Side-chain replacements in a minibinder against ADP-ribosylation factor-like protein 15

The target, ADP-ribosylation factor-like protein 15: MSVCLIGLHLCFRTLCCKGPPSARPEYDVVCVGLSGAGKTSLLSCLCQEDCDSITPTTGFSIKAVPFQNAILNVKELGGADNIRKYWSRYYQGSQGVIFVLDSVSSEGDLEVARMELHSALQHPQLCTLPFLILANHQDKPVARSIQEIKKYLELEPLARGKRWILAGSSLHNIEAVKESFLQLIKLLEDTQPVPGRL

The starting minibinder, 87 residues long: EPETAEELLERNPNGRRLATRFASILELVEMVLLAKNDPKDPEKAIEMSYGIFEKYLRQNKERFGLTEKDLEEIMKIVREALEKLFQ

Predicted starting complex, target first:
């Protein structure tokens, strides 16, 4: 359990005398959703990365996603069945949540996504945080509409009094995705008098 | 009187940011290895953690004010620490 202290020593020895702190506020967010929802592709496009910089085949990543007035430090958790059971171990320290679902998934997969979203909305470590919910793959002609998804997810009873955004997304309109993230950042600013706290 | 780690990090929040990211990487590597039923492969854990942290540093080099020499020094120390951790 000295992992945090080892990281401290490594970074302290080299960085303690380096330049000033980041000028932009930074927020720590967790990104979750089932495999195939498109989490990695959306985040990579927002970072303008050449996407051969993949975590080893397992679907997690750690990215600093820059915006003009903030940086989102995103922990992207893998969405496969065998990984999702560990998600809650990695929620601590999060200031916001990004949940990505697939607008064209089967009814069975959409039900699993609903269950996972409901669990996250009610989780003690997440339940007070702002949520950005992305209904991805909206470029597909068979994609469920945002109204259809909102109704299916039954968000209104669980999200009453919470700050959440439901938006459609696709790689074909990354500017709309950026705008959704800017809305999340506005929610983060309103809840965090001292941004970037861990 | 020796300074505590908390006092040192309050003077340099960039150091705190990197330490937090390194700790997060180790936790997520552990998660992946557990999910693959391969939780006690120290060589794999070291290589995954090292590679992911190096890529993170290179992507954020300018944000942290790092030269290439700084990166080489940090990654050498990271390798040594990972090898000790997983002995």
């Amino acid at each position: 359990m000295s992992v945090c202290l080892i990281g401290l020593h490594l970074c302290f020895r080299t960085l303690c005398c380096k330049g000033p702190p980041s000028a932009r506020p930074e927020y720590d967010v967790v990104c979750v959703g089932l495999s195939g929802a498109g989490k990695t592709s959306l985040l990579s496009c927002l970072c303008q990365e050449d996407c051969d910089s993949i975590t080893p085949t397992t679907g997690f990543s750690i990215k600093a996603v820059p915006f003009q007035n903030a940086i989102l430090n995103v922990k992207e958790l893998g969405g496969a069945d065998n990984i999702r059971k560990y998600w809650s171990r990695y929620y601590q320290g999060s200031q916001g949540v990004i949940f990505v679902l697939d607008s064209v998934s089967s009814e069975g997969d959409l039900e699993v996504a609903r269950m996972e979203l409901h669990s996250a909305l009610q989780h003690p470590q997440l339940c007070t945080l702002p949520f950005l919910i992305l209904a991805n793959h909206q470029d597909k002609p068979v994609a469920r509409s945002i109204q259809e998804i909102k109704k299916y997810l039954e968000l209104e009873p669980l999200a009453r009094g919470k700050r959440w955004i439901l938006a459609g997304s696709s790689l074909h309109n990354i500017e709309a995705v950026k705008e959704s993230f800017l809305q999340l950042i506005k929610l983060l600013e309103d809840t965090q008098p001292v941004p970037g706290r861990l | 009187e020796p300074e505590t780690a908390e006092e040192l990090l309050e003077r340099n929040p960039n150091g705190r940011r990197l330490a937090t990211r390194f700790a997060s990487i180790l936790e997520l590597v552990e998660m992946v290895l557990l999910a693959k039923n391969d939780p006690k492969d120290p060589e794999k854990a070291i290589e995954m953690s090292y590679g992911i942290f190096e890529k993170y540093l290179r992507q954020n080099k300018e944000r942290f004010g790092l030269t290439e020499k700084d990166l080489e020094e940090i990654m050498k120390i990271v390798r040594e620490a990972l090898e000790k951790l997983f002995q």

The binder's second helix lies across a hydrophobic patch formed by target F60, I62, I83, Y86 and Y90. Nearby, binder arginines pair with the acidic target residues E26 and D28, while other side chains meet the target's N-terminal segment. All structures and binding effects described here are computed, and none is measured.

Each variant is built on the best design so far, initially the starting sequence, and compared with it. Replacements are always in the binder.

What does A19S/F53I do to binding?

Prediction: Binding is weaker. In helix 2, binder A19 rests against target G7 and L8, whereas the more polar serine finds no lasting partner. In helix 3, isoleucine loses the faint contact of F53 with target C11. The binder shifts, and either replacement could be responsible.

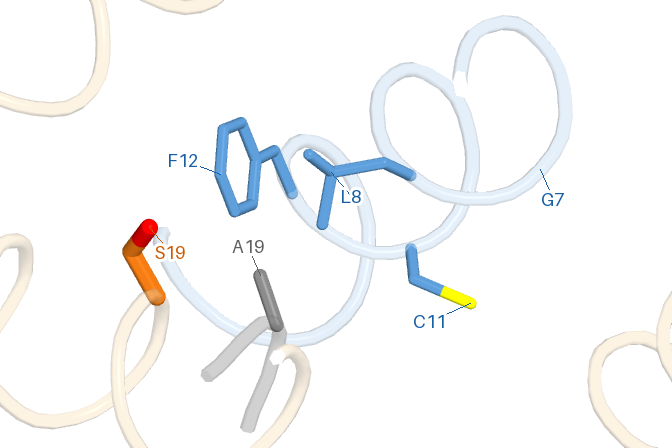
A19S near target G7, L8, C11 and F12, with the old side chain gray, the new one orange and target residues blue. Only one of the repeated predictions is pictured each time, with dashes for its possible hydrogen bonds; only those that persist from model to model count as bonds in the text.

How does N12L/L26Y fare?

Prediction: The pair is very damaging. Binder N12, in a loop, hydrogen-bonds to the backbone of target L15 and C16, which a leucine side chain cannot do. Binder L26 touches target V3, where tyrosine may be too bulky. The variant cannot be placed reliably, so both explanations are inferences.

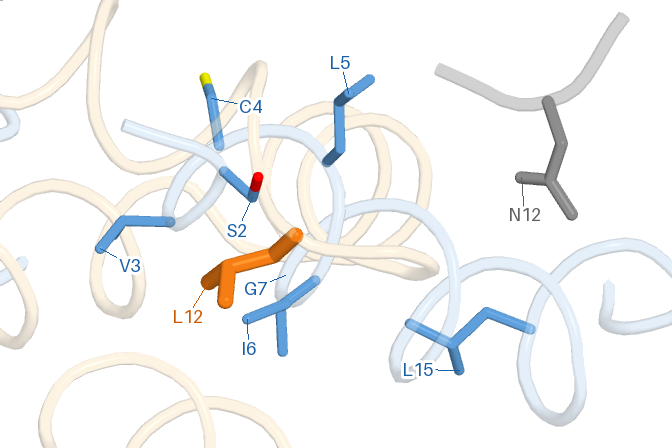
N12L, overlaid on the earlier pose, with target S2 through G7 and L15.

What follows from two new aromatic rings in helix 2, G15Y/E27F?

Prediction: The effect is negative. Binder G15 only grazes target C11 and L15, while tyrosine lies against target L15 and C16. Binder F27 keeps the glutamate's contact with target Y90 and adds L77. However, the binder shifts and its P13 leaves target P21, so added local contact need not mean a better overall fit.

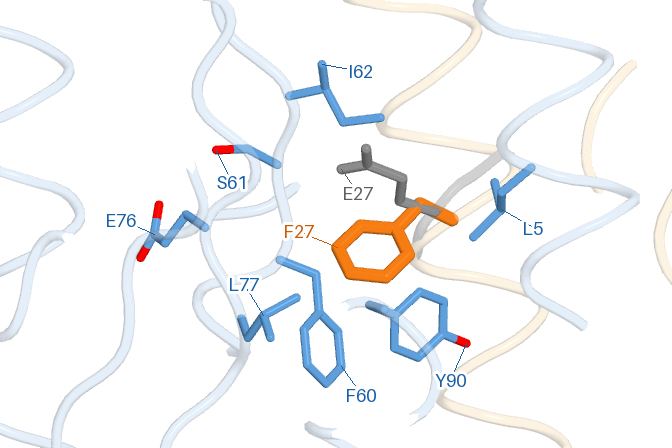
E27F, with the old binder overlaid on the new pose, near target F60, I62, L77 and Y90.

What about A35T, toward the end of helix 2?

Prediction: It is tolerated, with no clear gain, and is not kept. Threonine preserves the alanine's contact with target I83 but loses its backbone hydrogen bond to target N82. New contacts in the shifted pose, including binder V32 with target T57, may compensate.

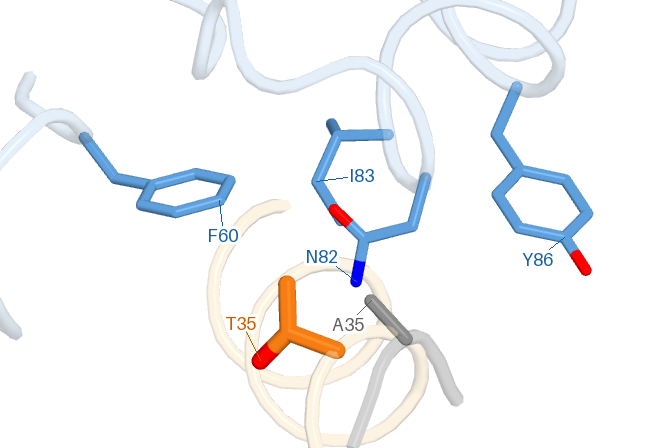
A35T beside target F60, N82, I83 and Y86.

Does F53L, in helix 3, make a difference?

Prediction: Affinity is expected to fall. Binder F53 merely brushes target C11, and leucine holds no steady contact. So small a loss hardly explains the result. The ring may instead support the binder's own fold, which would also fit the earlier variant containing F53I.

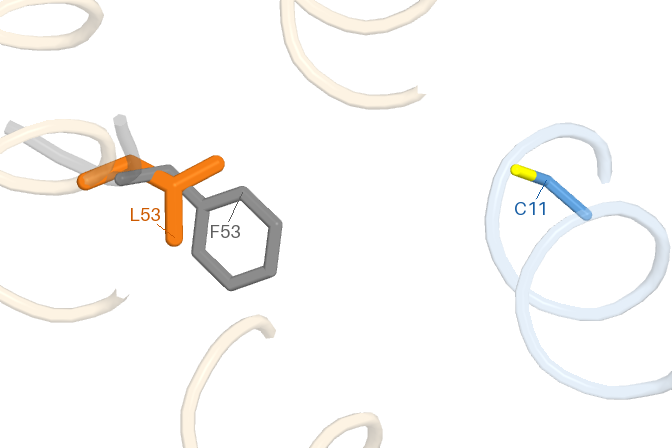
F53L with target C11.

What happens with E27F alone?

Prediction: Modelled binding is much weaker. Binder E27 lies against target Y90, and with phenylalanine there no dependable complex emerges. This replacement is therefore harmful by itself, perhaps because the ring cannot be accommodated without moving the helix.

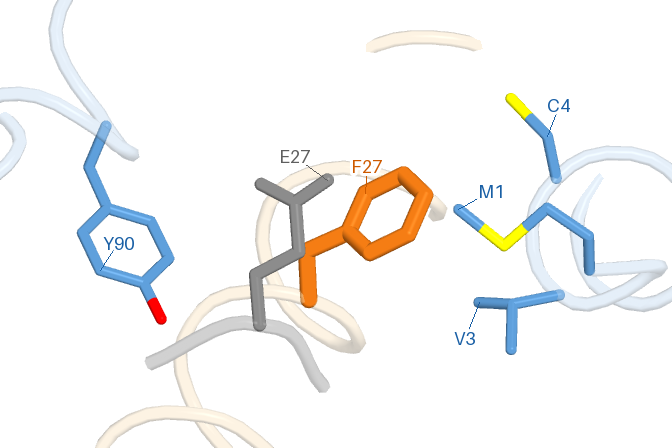
E27F, overlaid on the earlier pose, with target M1, V3, C4 and Y90.

Where does R17L/L28F lead?

Prediction: The effect is strongly negative. Binder R17 forms a salt bridge with target E26, and binder L28 sits against target I62. Leucine removes the charge, and phenylalanine may crowd the patch. The variant's placement is uncertain, and the two effects cannot be separated.

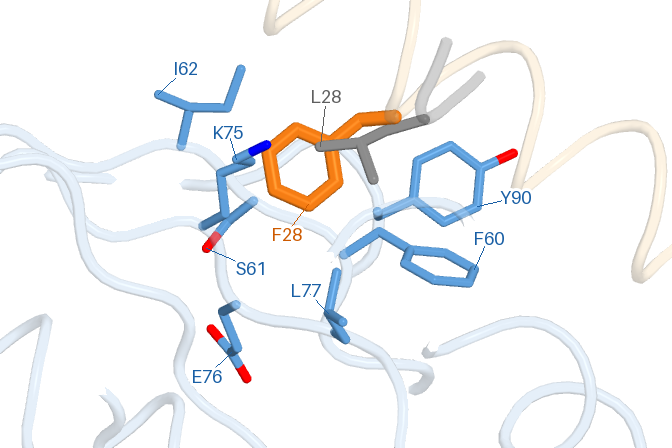
L28F among target F60, I62, K75, L77 and Y90.

How does the design respond to D70N, in helix 4?

Prediction: The replacement is advantageous. Binder D70 forms a salt bridge with target K18, while the neutral asparagine has no regular partner. The pose shifts: binder F22, V29 and V32 gain contacts with target L8, F60 and G59, respectively, and binder I74 leaves target T14. Releasing the salt bridge may let helix 2 settle better. D70N is carried forward in the best design so far.

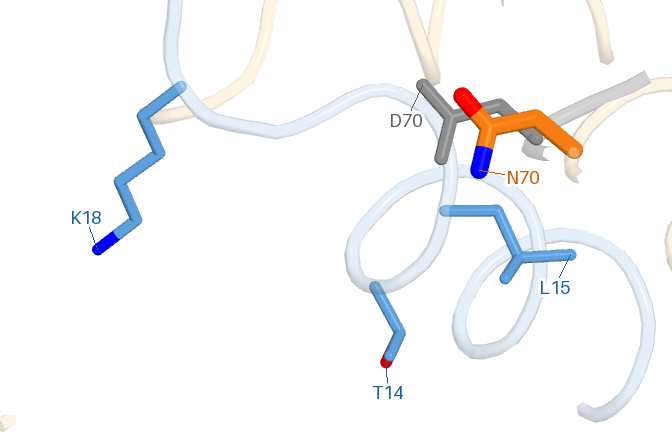
D70N near target T14, L15 and K18.

What comes of changing two neighbours, E27F/L28E?

Prediction: Computed affinity falls sharply. In the best design so far, binder E27 makes a backbone hydrogen bond with target Y90, and binder L28 nestles among target F60, I62, K75 and Y90. The variant docks differently, with F27 taking over much of that surface and E28 hydrogen-bonding to target T57 and T58. The new arrangement appears to be a poor substitute for the leucine's fit.

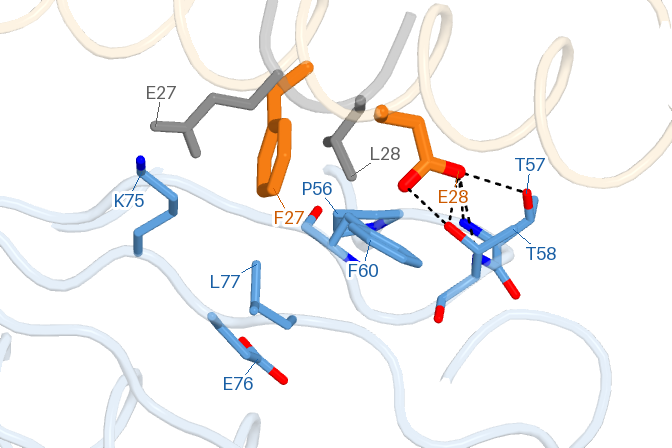
E27F/L28E, with the old binder overlaid on the new pose, near target P56, T57, T58, F60 and L77.

And L28E by itself?

Prediction: It is severely damaging. The leucine's contacts with target F60, I62, K75 and Y90 give way to a complex too uncertain to interpret. Burying a carboxylate on this largely nonpolar surface probably costs more than the nearby lysine can repay.

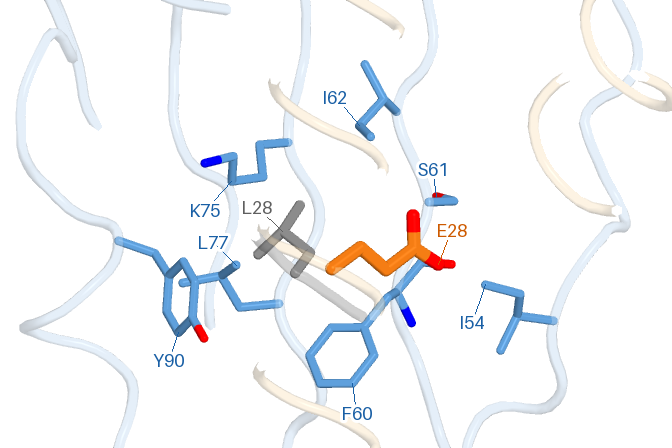
L28E among target F60, I62, K75, L77 and Y90.

What is the effect of G15L/T20K, both in helix 2?

Prediction: Binding is expected to stay about the same, and neither replacement is kept. Leucine firms up the glycine's marginal contact with target F12. Binder T20 has no steady partner, whereas K20 forms a salt bridge with target D28. Meanwhile, binder R21 moves from target D28 to D52, so the lysine may simply be taking over an existing role.

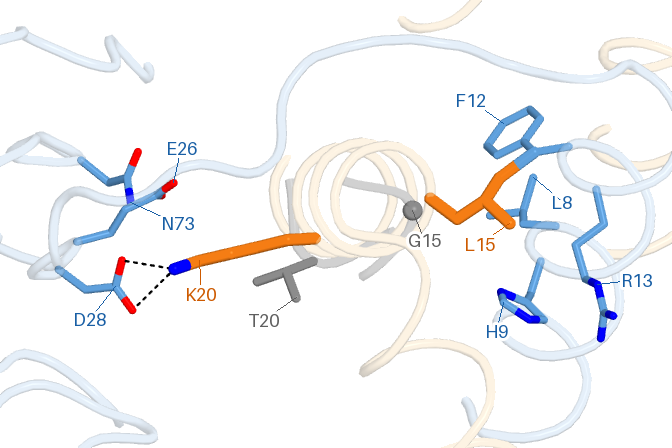
G15L/T20K with target F12, E26, D28 and N73.

How does R21I/L28E compare?

Prediction: The effect is strongly negative. Isoleucine cannot reproduce the salt bridge from binder R21 to target D28, and glutamate again puts a charge where leucine meets the hydrophobic patch. No reliable binding arrangement is found. Since L28E alone is so harmful, this variant says little about position 21.

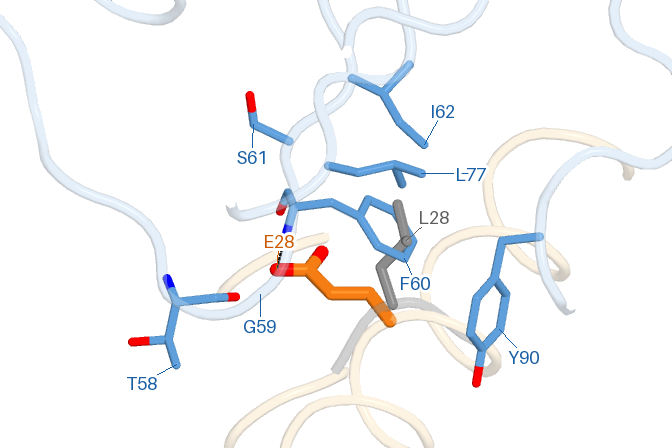
L28E near target T58, F60, I62, L77 and Y90.

What does I52A do in helix 3?

Prediction: Modelled affinity falls. Binder I52 leans on target F60, while alanine touches target P56 instead and probably leaves the aromatic ring less covered. Elsewhere, binder R21 loses its salt bridge to target D28 and binder R17 gains one to target D52, so the effect may extend beyond the shortened side chain.

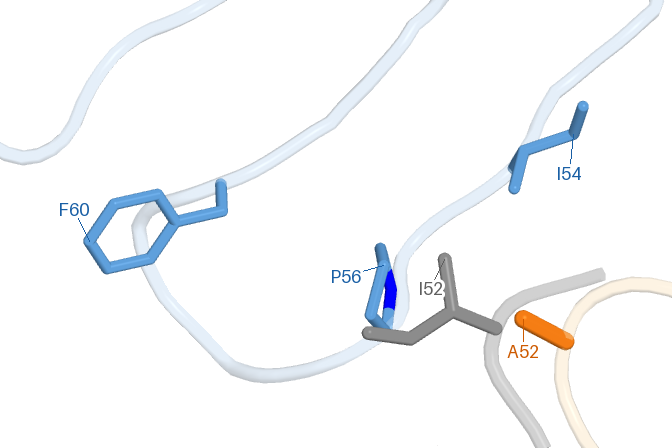
I52A with target I54, P56 and F60.

What if helix 2 receives two opposite charges, I25K/L28E?

Prediction: The combination is highly damaging. Binder I25 sits at the fringe of target F60 and I62, and L28 engages both closely. With both positions charged, the binder has no trustworthy placement. L28E could account for the loss, and the lysine evidently does not rescue it.

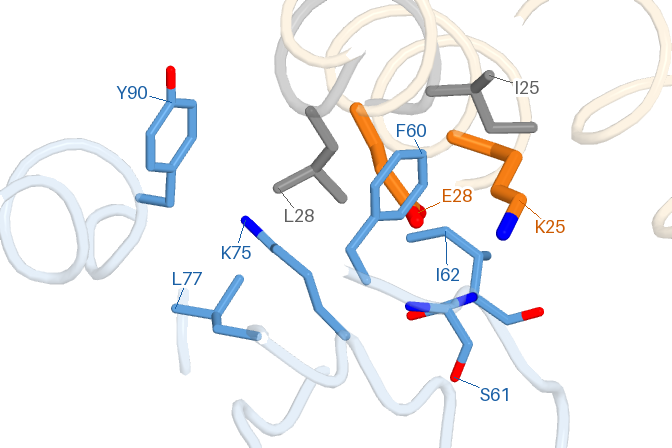
I25K/L28E, overlaid on the earlier pose, with target F60, I62, K75 and Y90.

How does T20K/R21V turn out?

Prediction: Computed binding is much stronger. Binder K20, replacing an unengaged threonine, forms a salt bridge with target D28. Valine gives up the contacts of R21 with target D28 and N73 and only skims target I62. Binder R17 now reaches both of those former partners, and binder I52 adds a contact with target T58.

T20K brings no clear gain alongside G15L, with R21 still present, so a smaller residue at 21 may make room for R17 and K20 to share target D28. No variant tests either replacement alone, and the credit belongs to the pair. Both join D70N in the best design so far.

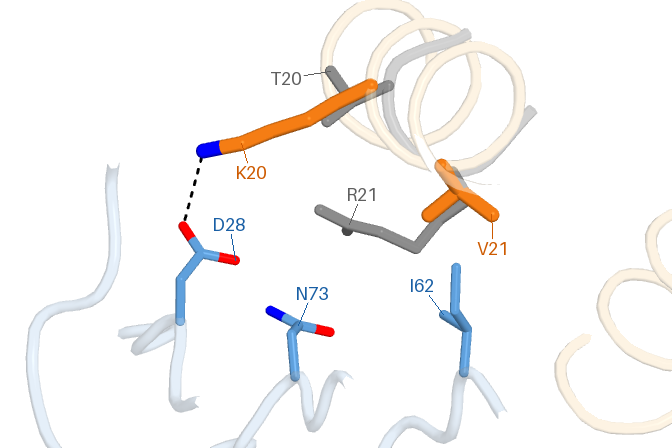
T20K/R21V beside target D28, I62 and N73.

What happens with F22Y/R63V?

Prediction: Expected affinity falls steeply. Neither phenylalanine nor tyrosine at binder position 22 holds a steady target contact here. In helix 3, R63 pairs with target E26 and lies along target I71, whereas valine scarcely reaches target P66 and I71. The binder shifts, and its A35 loses the backbone hydrogen bond to target N82. The missing salt bridge is a plausible cause, although F22Y may contribute.

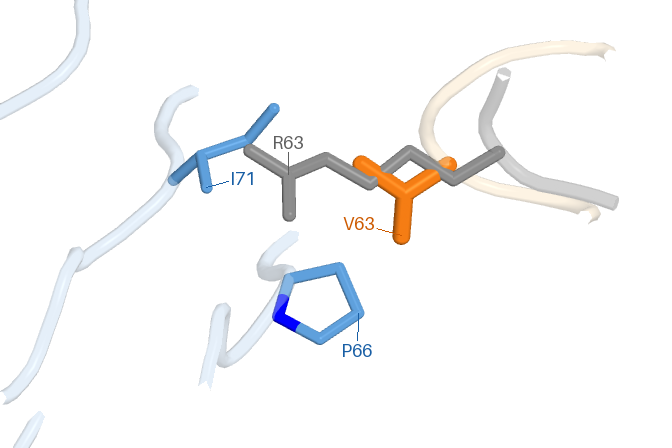
R63V, with the old binder overlaid on the new pose, near target P66 and I71.

What does A5M/E27D change?

Prediction: The pair is tolerated, with no clear benefit, and is not kept. In helix 1, methionine reaches target H9, where alanine has no lasting contact. Binder D27 retains the backbone hydrogen bond with target Y90 but loses the glutamate's packing against it, and binder I52 leaves target T58. Small gains and losses may cancel.

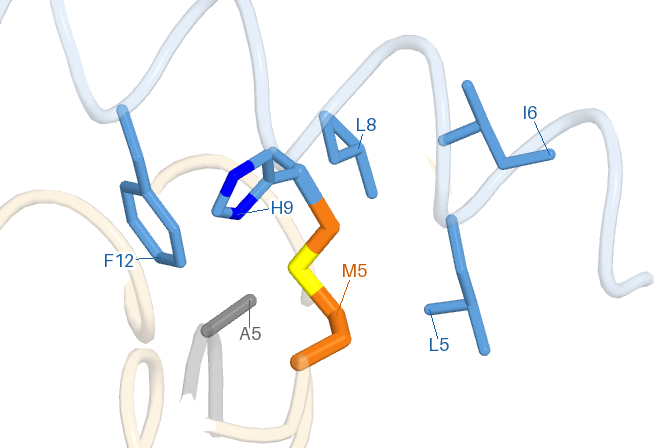
A5M near target L5, L8, H9 and F12.

The best design overall carries T20K/R21V/D70N and is predicted to bind far more strongly than the start, with a confidently modelled interface.

Its sequence: EPETAEELLERNPNGRRLAKVFASILELVEMVLLAKNDPKDPEKAIEMSYGIFEKYLRQNKERFGLTEKNLEEIMKIVREALEKLFQ

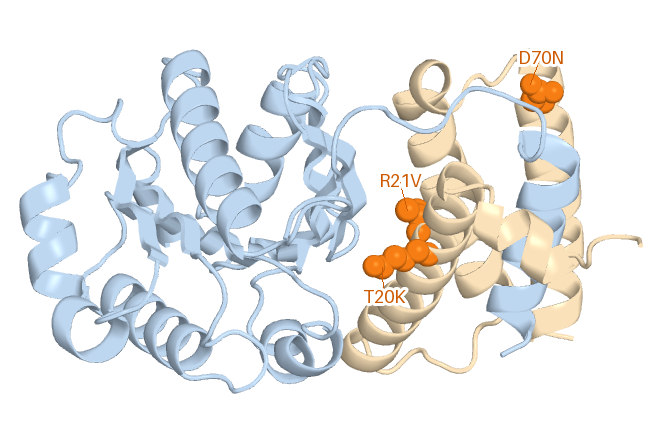
The final complex, with the target pale blue, the binder pale orange and the side chains of T20K/R21V/D70N as orange spheres.

What, then, does this target want from a binder? The predictions favor a nonpolar helix face over target F60, I62, I83, Y86 and Y90. Binder L28 is central, supported by V29, M31, V32, L34 and A35, with I52 and Y56 contributing from the next helix. Position 52 does better with isoleucine than with alanine, and position 27, beside target Y90, suits glutamate and appears to accept aspartate.

Next to that patch, the predictions favor long, positively charged side chains facing target E26 and D28. Binder R17 reaches both, K20 pairs with D28 and R63 with E26, in a design that has a small valine at position 21. At binder position 70, neutral asparagine is preferred to aspartate, even at the cost of a salt bridge.

The clearest things to avoid in the binder are glutamate at 28 and phenylalanine at 27. The predictions also favor keeping F53, despite its scant contact with the target. The case for keeping N12, R17 and R63 is less direct, since each is replaced only as part of a pair.